Biochemist: The target is a Fido domain-containing protein from Candidatus Uhrbacteria: MIRYLDLEFVRLTIIPVIRNIFEQYHEPVPQYEDDIDGLRKLEGCLERVKFQYYSTLVSKAAALFISINLGHYFSNGNKRLALGVLVTFLVENHVHFLNLSSESYQQLITDLFPYYMVLHEQQLTGLDYGYYHLAVAVADSKRAGMLHETLKQRVEAFILATTDAERANSH

The starting binder is this nanobody, numbered sequentially: QVQLQESGGGLVQAGGSLRLSCKASGISSNVFLWTWYRQAPGKERELVALIMLSFFSATVDSVKGRFTISRDNVQNTVYLEMNNLKPEDTAVYYCNAREGFRDPGYWGQGTQVTVSS

Here is the predicted structure of the unmutated complex.
């Protein structure tokens, strides 16, 4: 049985962590709790993935990530919120992340998102590197002209290649 | 069963630094959330810092800028780097580990930090 995230859970667990990250980096802190329309959109997304239209755990995870990342729910902080929701959803459903190298992640990003050029070689390694660049690549997909269904398939492939979600999904 | 062992506590002068460690043993390859708490005598246990997977962490306002939490996924170890320590930081520090927010957590036995004025 899939363990879903609801708005109350996200507000109490994920959002505070993201706000603290922005504070640590002295970036403008997202005003999530003051944006009633943004919170309604987020809740709608969290509820939509419960429907049978999204038939698998990975399909639901990709839908959450893409919708939050691209949906402009908030004035800022959408990429980090999308990452936080994605990772938390997978972990709450007992999905494990594989221990891949930064090079493996880079190759995977290049293969799945060929329009995306990794221009920033920050000190991120491994999982941090891979999921950061996934978020930026997805955010760039509309400018690059990638169709939504293709994007969804590419995000699903990323999740399957970087986790054991296939085993958790097949039960 | 995950078992947690804190280390690195001790006596330090105000303005000094300590690095706490919390190492998990007993097989936990997928601990999602690590949290440091502290408890001063006669007070309730309070949150100090947390770290999710390696790209999400937070510290409470009272220690912001002074404490840093970090994680070593290979060694299943989390660290709390404490700088510019104050007498009010004196407490037993506990780590907590969860495999998910809604999963049962595991607690260490704690390590004493004493900051003299």
């Amino acid at each position: 049985m899939i363990r879903y995230l609801d708005l109350e859970f996200v507000r109490l667990t994920i959002i505070p962590v993201i706000r603290n990250i922005f504070e640590q980096y002295h970036e403008p802190v997202p005003q999530y709790e003051d944006d009633i329309d943004g919170l309604r959109k987020l809740e709608g997304c969290l509820e939509r993935v419960k429907f049978q239209y999204y038939s698998t755990l990975v399909s639901k995870a990709a839908a959450l990530f893409i919708s939050i990342n691209l949906g402009h729910y908030f004035s800022n902080g959408n990429k980090r919120l999308a990452l936080g929701v994605l990772v938390t959803f997978l972990v709450e459903n007992h999905v494990h992340f594989l221990n891949l190298s930064s090079e493996s992640y880079q190759q995977l990003i290049t293969d799945l998102f060929p329009y995306y050029m990794v221009l920033h070689e920050q000190q991120l390694t491994g999982l941090d590197y891979g999921y950061y660049h996934l978020a930026v690549a997805v955010a760039d997909s509309k400018r690059a002209g990638m169709l939504h269904e293709t994007l969804k398939q590419r995000v699903e492939a990323f999740i399957l290649a970087t986790t054991d979600a296939e085993r958790a999904n097949s039960h | 069963q995950v078992q947690l062992q804190e280390s690195g506590g001790g006596l330090v002068q105000a303005g000094g630094s300590l690095r706490l460690s919390c190492k998990a043993s007993g097989i936990s390859s997928n601990v999602f959330l690590w949290t440091w708490y502290r408890q001063a005598p006669g007070k309730e246990r309070e949150l100090v810092a947390l770290i999710m997977l390696s790209f999400f962490s937070a510290t409470v306002d009272s220690v912001k800028g002074r404490f840093t939490i970090s994680r070593d996924n290979v060694q299943n170890t989390v660290y709390l780097e404490m700088n510019n320590l104050k007498p009010e930081d004196t407490a037993v520090y506990y780590c907590n580990a969860r495999e998910g927010f809604r999963d049962p957590g595991y607690w260490g036995q704690g390590t004493q930090v004493t900051v003299s004025s």

All structures and outcomes here are model predictions rather than experimental findings.

What do Ala58→Glu and Arg102→Asn do in the binder?

Structural biologist: Their predicted effect is negative. Position 58 rests against target Asn20 either way. In CDR3, however, Arg102 forms a salt bridge with target Glu92, hydrogen-bonds to the Tyr4 backbone and lies against Phe9. The shorter, neutral Asn only grazes Phe9 and Glu92, which probably contributes to the loss. The starting design remains the incumbent.

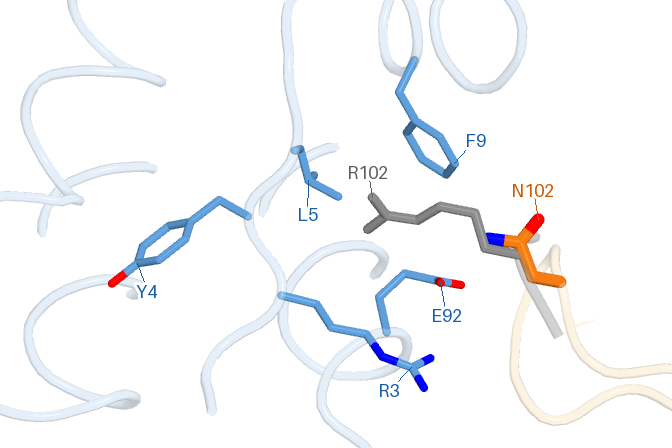
Arg102→Asn near target Arg3, Tyr4, Phe9 and Glu92, with the old side chain gray, the new one orange and target residues blue. These views use one predicted model apiece and draw its polar contacts as dashes; the text goes by what most predictions agree on, which may be fewer bonds.

Biochemist: And Gly100→Asp with Arg102→Tyr?

Structural biologist: That pair is computed to be strongly unfavorable, and no reliable binding pose emerges. Removing a positive charge and adding a negative one beside target Glu92 may be responsible.

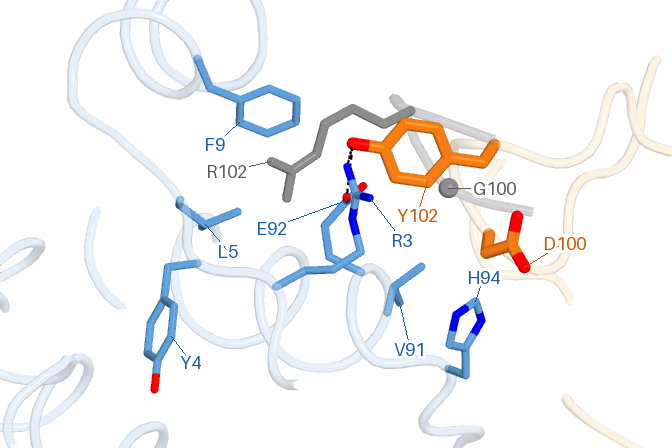
Gly100→Asp and Arg102→Tyr near target Phe9, Val91 and Glu92.

Biochemist: What about Leu50→Asp in CDR2?

Structural biologist: The predicted effect is negative. Leu50 leans on target Val17, whereas Asp finds no lasting partner. A short, charged side chain seems poorly suited to that hydrophobic spot.

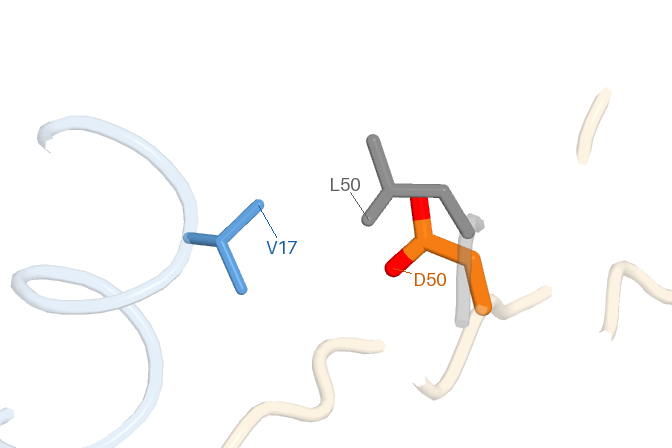
Leu50→Asp beside target Val17.

Biochemist: How do Phe56→Met and Gly100→Ser fare?

Structural biologist: They are computed to be favorable, and both enter the incumbent. In CDR2, Met56 keeps the ring's contacts with target Ile21 and Leu83 but gives up Val17, Ile18 and Gly84. Ser100 settles against target Val91 and Glu92, which Gly hardly reaches, and binder Arg102 gains a backbone hydrogen bond to Glu92. A snugger CDR3 may help, though neither mutation can be credited alone.

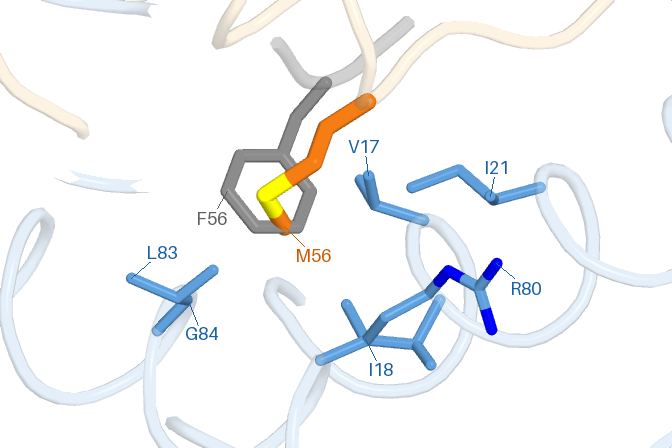
Phe56→Met among target Val17, Ile18, Ile21 and Leu83.

Biochemist: What comes of Leu53→Glu and Ser54→Asp in CDR2?

Structural biologist: A large negative effect is predicted, with no dependable pose. In the incumbent, Leu53 touches target Leu127 and Ser54 hydrogen-bonds to target Asp128. The new carboxylates would face a hydrophobic side chain and a like charge, both plausible penalties.

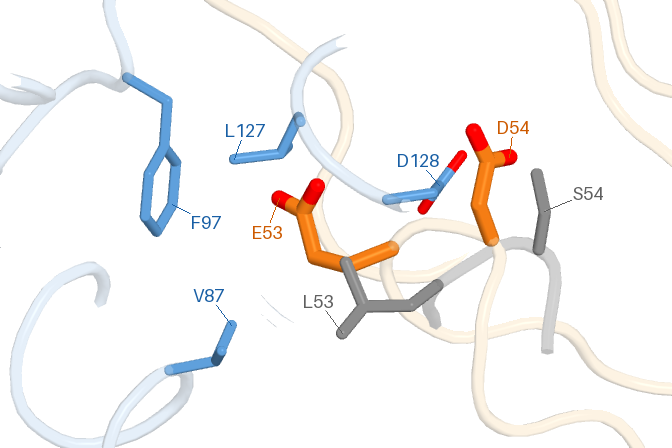
Leu53→Glu and Ser54→Asp overlaid on the earlier pose, near target Leu127 and Asp128.

Biochemist: Back in CDR3, what about Phe101→Val with Arg102→Thr?

Structural biologist: This round is computed to be highly unfavorable. Val101 still meets target Phe9 but loses the ring's contacts with Thr13 and Thr88. Thr102 hydrogen-bonds to target Glu92, without the salt bridge or the bond to Tyr4. Both side chains may be too short.

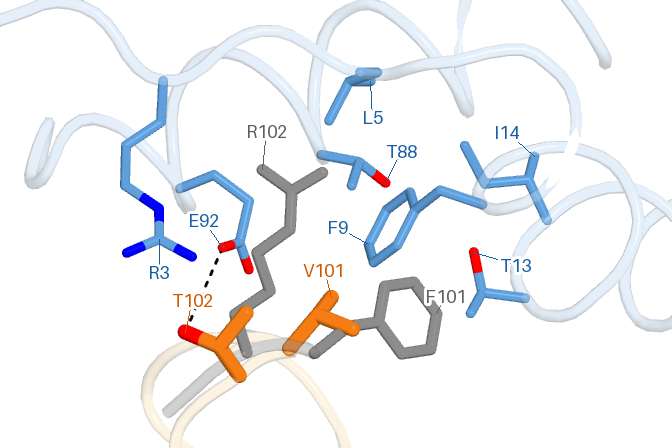
Phe101→Val and Arg102→Thr near target Phe9, Thr13, Thr88 and Glu92.

Biochemist: And Arg102→Lys alone?

Structural biologist: Its predicted effect is strongly negative. Lys keeps the charge and still lies against target Arg3, Phe9 and Glu92, yet the Glu92 salt bridge and the hydrogen bond to the Tyr4 backbone disappear. This suggests that charge is not enough: arginine's broad guanidinium group can donate hydrogen bonds to separate partners at once.

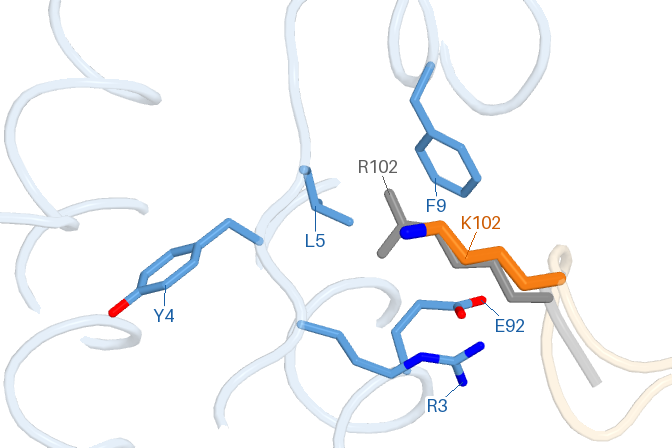
Arg102→Lys among target Arg3, Tyr4, Phe9 and Glu92.

Biochemist: What does Leu53→Phe do?

Structural biologist: It is computed to be favorable and is carried forward. Where Leu contacts only target Leu127, Phe also reaches Val87 and Tyr131. The larger nonpolar ring probably fills the space between these helical residues better.

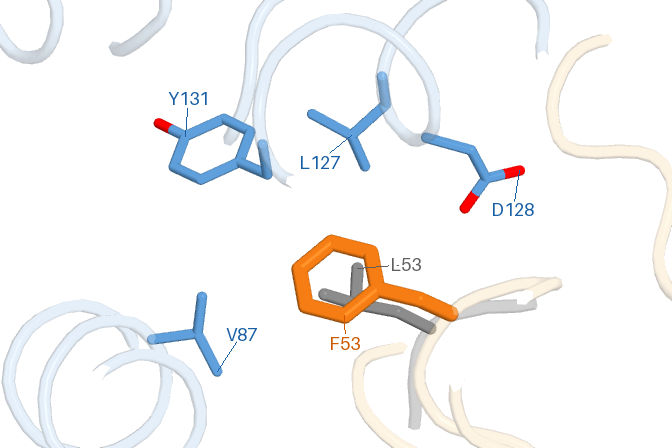
Leu53→Phe beside target Val87, Leu127 and Tyr131.

Biochemist: How about Asn30→Ile in CDR1 with Glu99→Leu in CDR3?

Structural biologist: The predicted effect is positive, so both stay. Asn30 merely brushes target Phe97, while Ile30 makes a hydrophobic contact with target Leu127. Position 99 scarcely meets target Val91 before or after, so contacts do not explain any share it has in the gain.

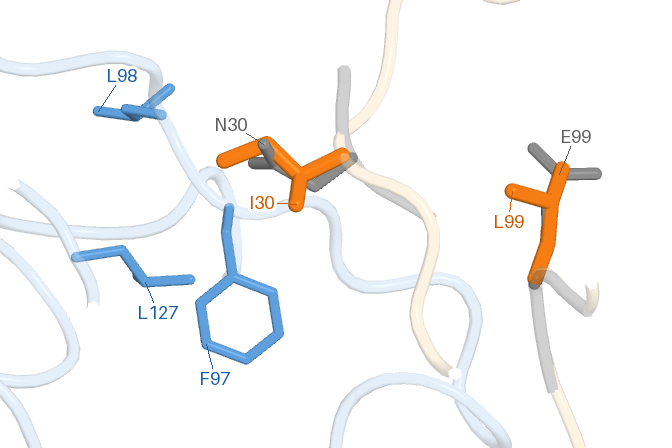
Asn30→Ile and Glu99→Leu, with target Phe97, Leu98 and Leu127.

Biochemist: What happens with Phe53→Tyr and Ser54→Asn?

Structural biologist: Together they are computed to be unfavorable. Asn54 preserves the hydrogen bonds to target Asp128. Tyr53 keeps target Leu127 and Tyr131 but loses Val87. Its hydroxyl may suit that nonpolar patch poorly, though this round does not isolate it.

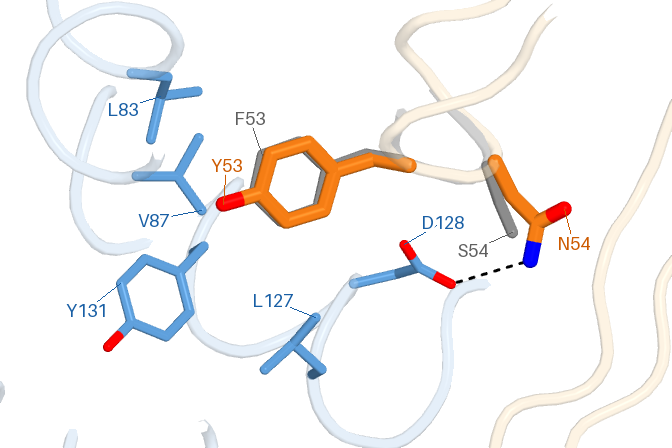
Phe53→Tyr and Ser54→Asn near target Val87, Leu127, Asp128 and Tyr131.

Biochemist: And Ser57→Met with Ser100→His?

Structural biologist: The predicted effect is very negative. In CDR2, Met57 rests on target Tyr25, which Ser only skims, and His100 contacts target Glu92 as well as Val91. However, binder Arg102 loses its hydrogen bond to the target's Tyr4 backbone. The bulkier His might disturb CDR3, but the contacts do not clearly explain so large a drop.

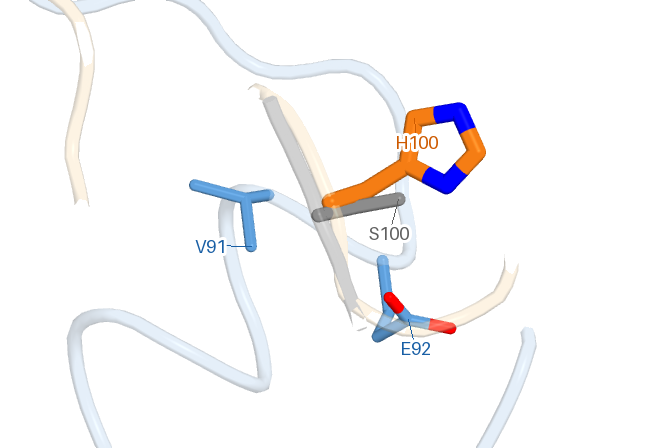
Ser100→His beside target Val91 and Glu92.

Biochemist: What about Phe32→Ser and Phe55→Trp?

Structural biologist: They are computed to be strongly unfavorable. In CDR1, Phe32 covers target Val87, Thr88 and Val91, a surface that Ser hardly reaches. In CDR2, Trp55 retains target Leu83, Leu124, Asp128 and Tyr132 and adds a hydrogen bond to the Asp128 backbone. Losing the CDR1 ring is a plausible cause, although Trp could contribute.

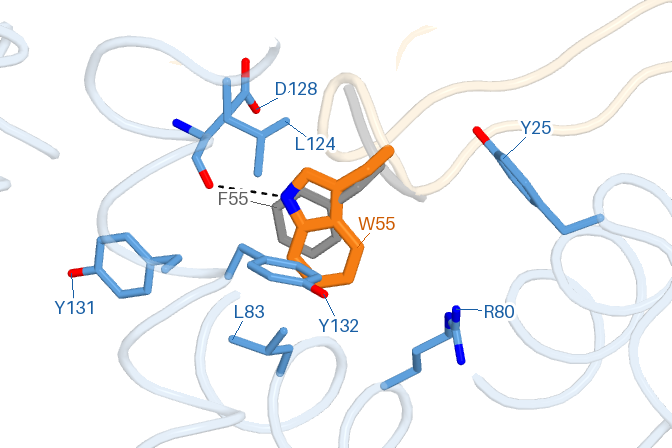
Phe55→Trp among target Leu83, Leu124, Asp128 and Tyr132.

Biochemist: How do Phe55→Leu and Phe101→Gln turn out?

Structural biologist: The predicted effect is negative and large, and the binder cannot be placed with confidence. Leu offers less surface to the patch around target Leu83, and polar Gln replaces a ring lying on target Phe9, Thr13 and Thr88. Either could undermine hydrophobic packing.

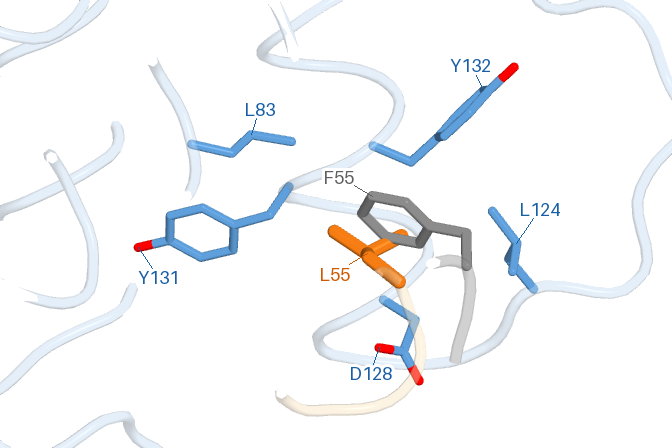
Phe55→Leu overlaid on the earlier pose, near target Leu83, Leu124 and Tyr132.

Biochemist: And Phe53→Lys with Arg102→Ala?

Structural biologist: This pair is computed to be highly unfavorable, again without a trustworthy pose. Lys would bring charge to target Val87 and Leu127, while Ala cannot make arginine's side-chain bonds to target Tyr4 and Glu92. Both may matter.

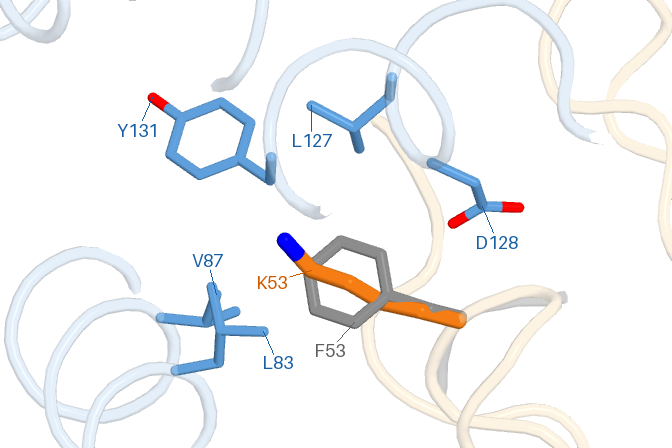
Phe53→Lys near target Val87, Leu127 and Tyr131.

Biochemist: What do Ser29→Phe and Met52→Leu give?

Structural biologist: A positive predicted effect, and both join the incumbent. In CDR1, Phe29 meets target His96 as Ser does, perhaps over a broader surface. Position 52 in CDR2 makes little contact either way. Elsewhere, binder Ile30 and Asn73 pick up target Asn99, and binder Phe101 reaches target Ile14, so the benefit may be partly indirect.

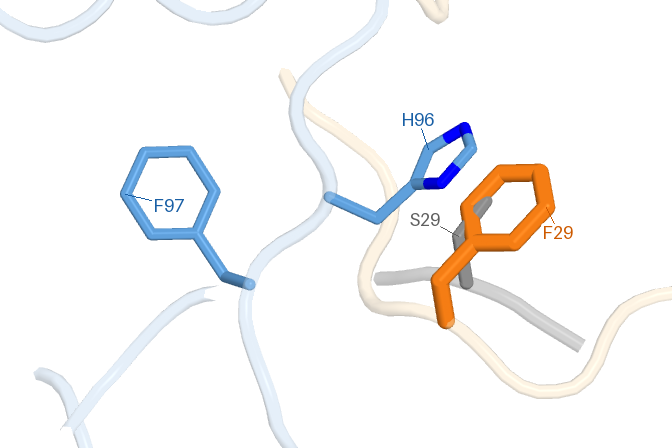
Ser29→Phe beside target His96 and Phe97.

Biochemist: What about Ser54→Trp with Phe101→Ser?

Structural biologist: The round is computed to be strongly unfavorable, leaving the pose uncertain. Trp may crowd target Asp128, where Ser54 hydrogen-bonds, and Ser101 is probably too small to span target Phe9, Thr13, Ile14 and Thr88.

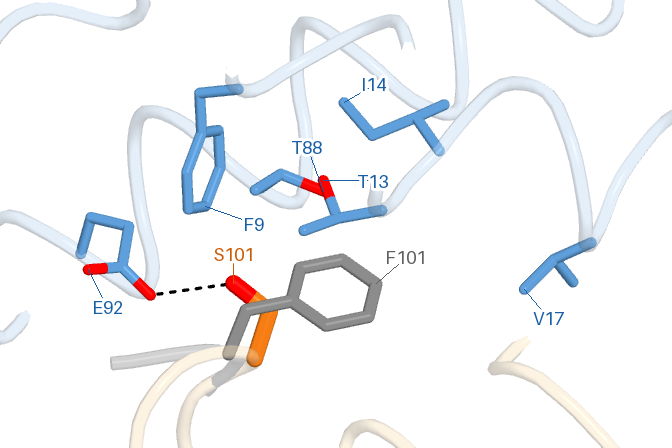
Phe101→Ser near target Phe9, Thr13, Ile14 and Thr88.

Biochemist: Which design is best overall?

Structural biologist: The incumbent carrying Ser29→Phe, Asn30→Ile, Met52→Leu, Leu53→Phe, Phe56→Met, Glu99→Leu and Gly100→Ser. It is computed to be far more favorable than the start, with a confidently modelled interface.

Its sequence is: QVQLQESGGGLVQAGGSLRLSCKASGISFIVFLWTWYRQAPGKERELVALILFSFMSATVDSVKGRFTISRDNVQNTVYLEMNNLKPEDTAVYYCNARLSFRDPGYWGQGTQVTVSS

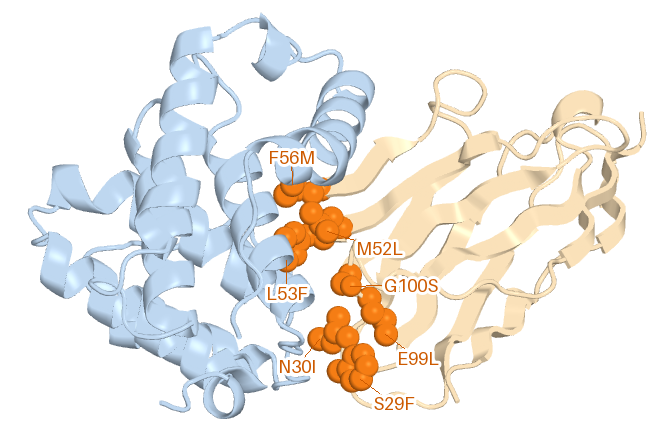
The whole final complex, with the target pale blue, the binder pale orange and side chains that differ from the start as orange spheres.

Biochemist: So what does this target want from a binder?

Structural biologist: The predictions favor broad hydrophobic coverage of its helices, largely by phenylalanines: binder Phe32 on target Val87, Thr88 and Val91; Phe53 on target Val87, Leu127 and Tyr131; Phe55 on target Leu83, Leu124 and Tyr132; and Phe101 on target Phe9, Thr13 and Ile14. Binder Phe29, Ile30, Leu50 and Met56 extend that coverage, although many of these preferences rest on paired mutations.

They also favor precise polar contacts: arginine at binder position 102 to link target Glu92 and the Tyr4 backbone, and small serines at 54 and 100, facing target Asp128 and Glu92 respectively. They argue against charge at binder positions 50 and 53, acidic or bulky replacements for those serines, shrinking the rings at 32 and 101, and replacing Arg102, even with lysine.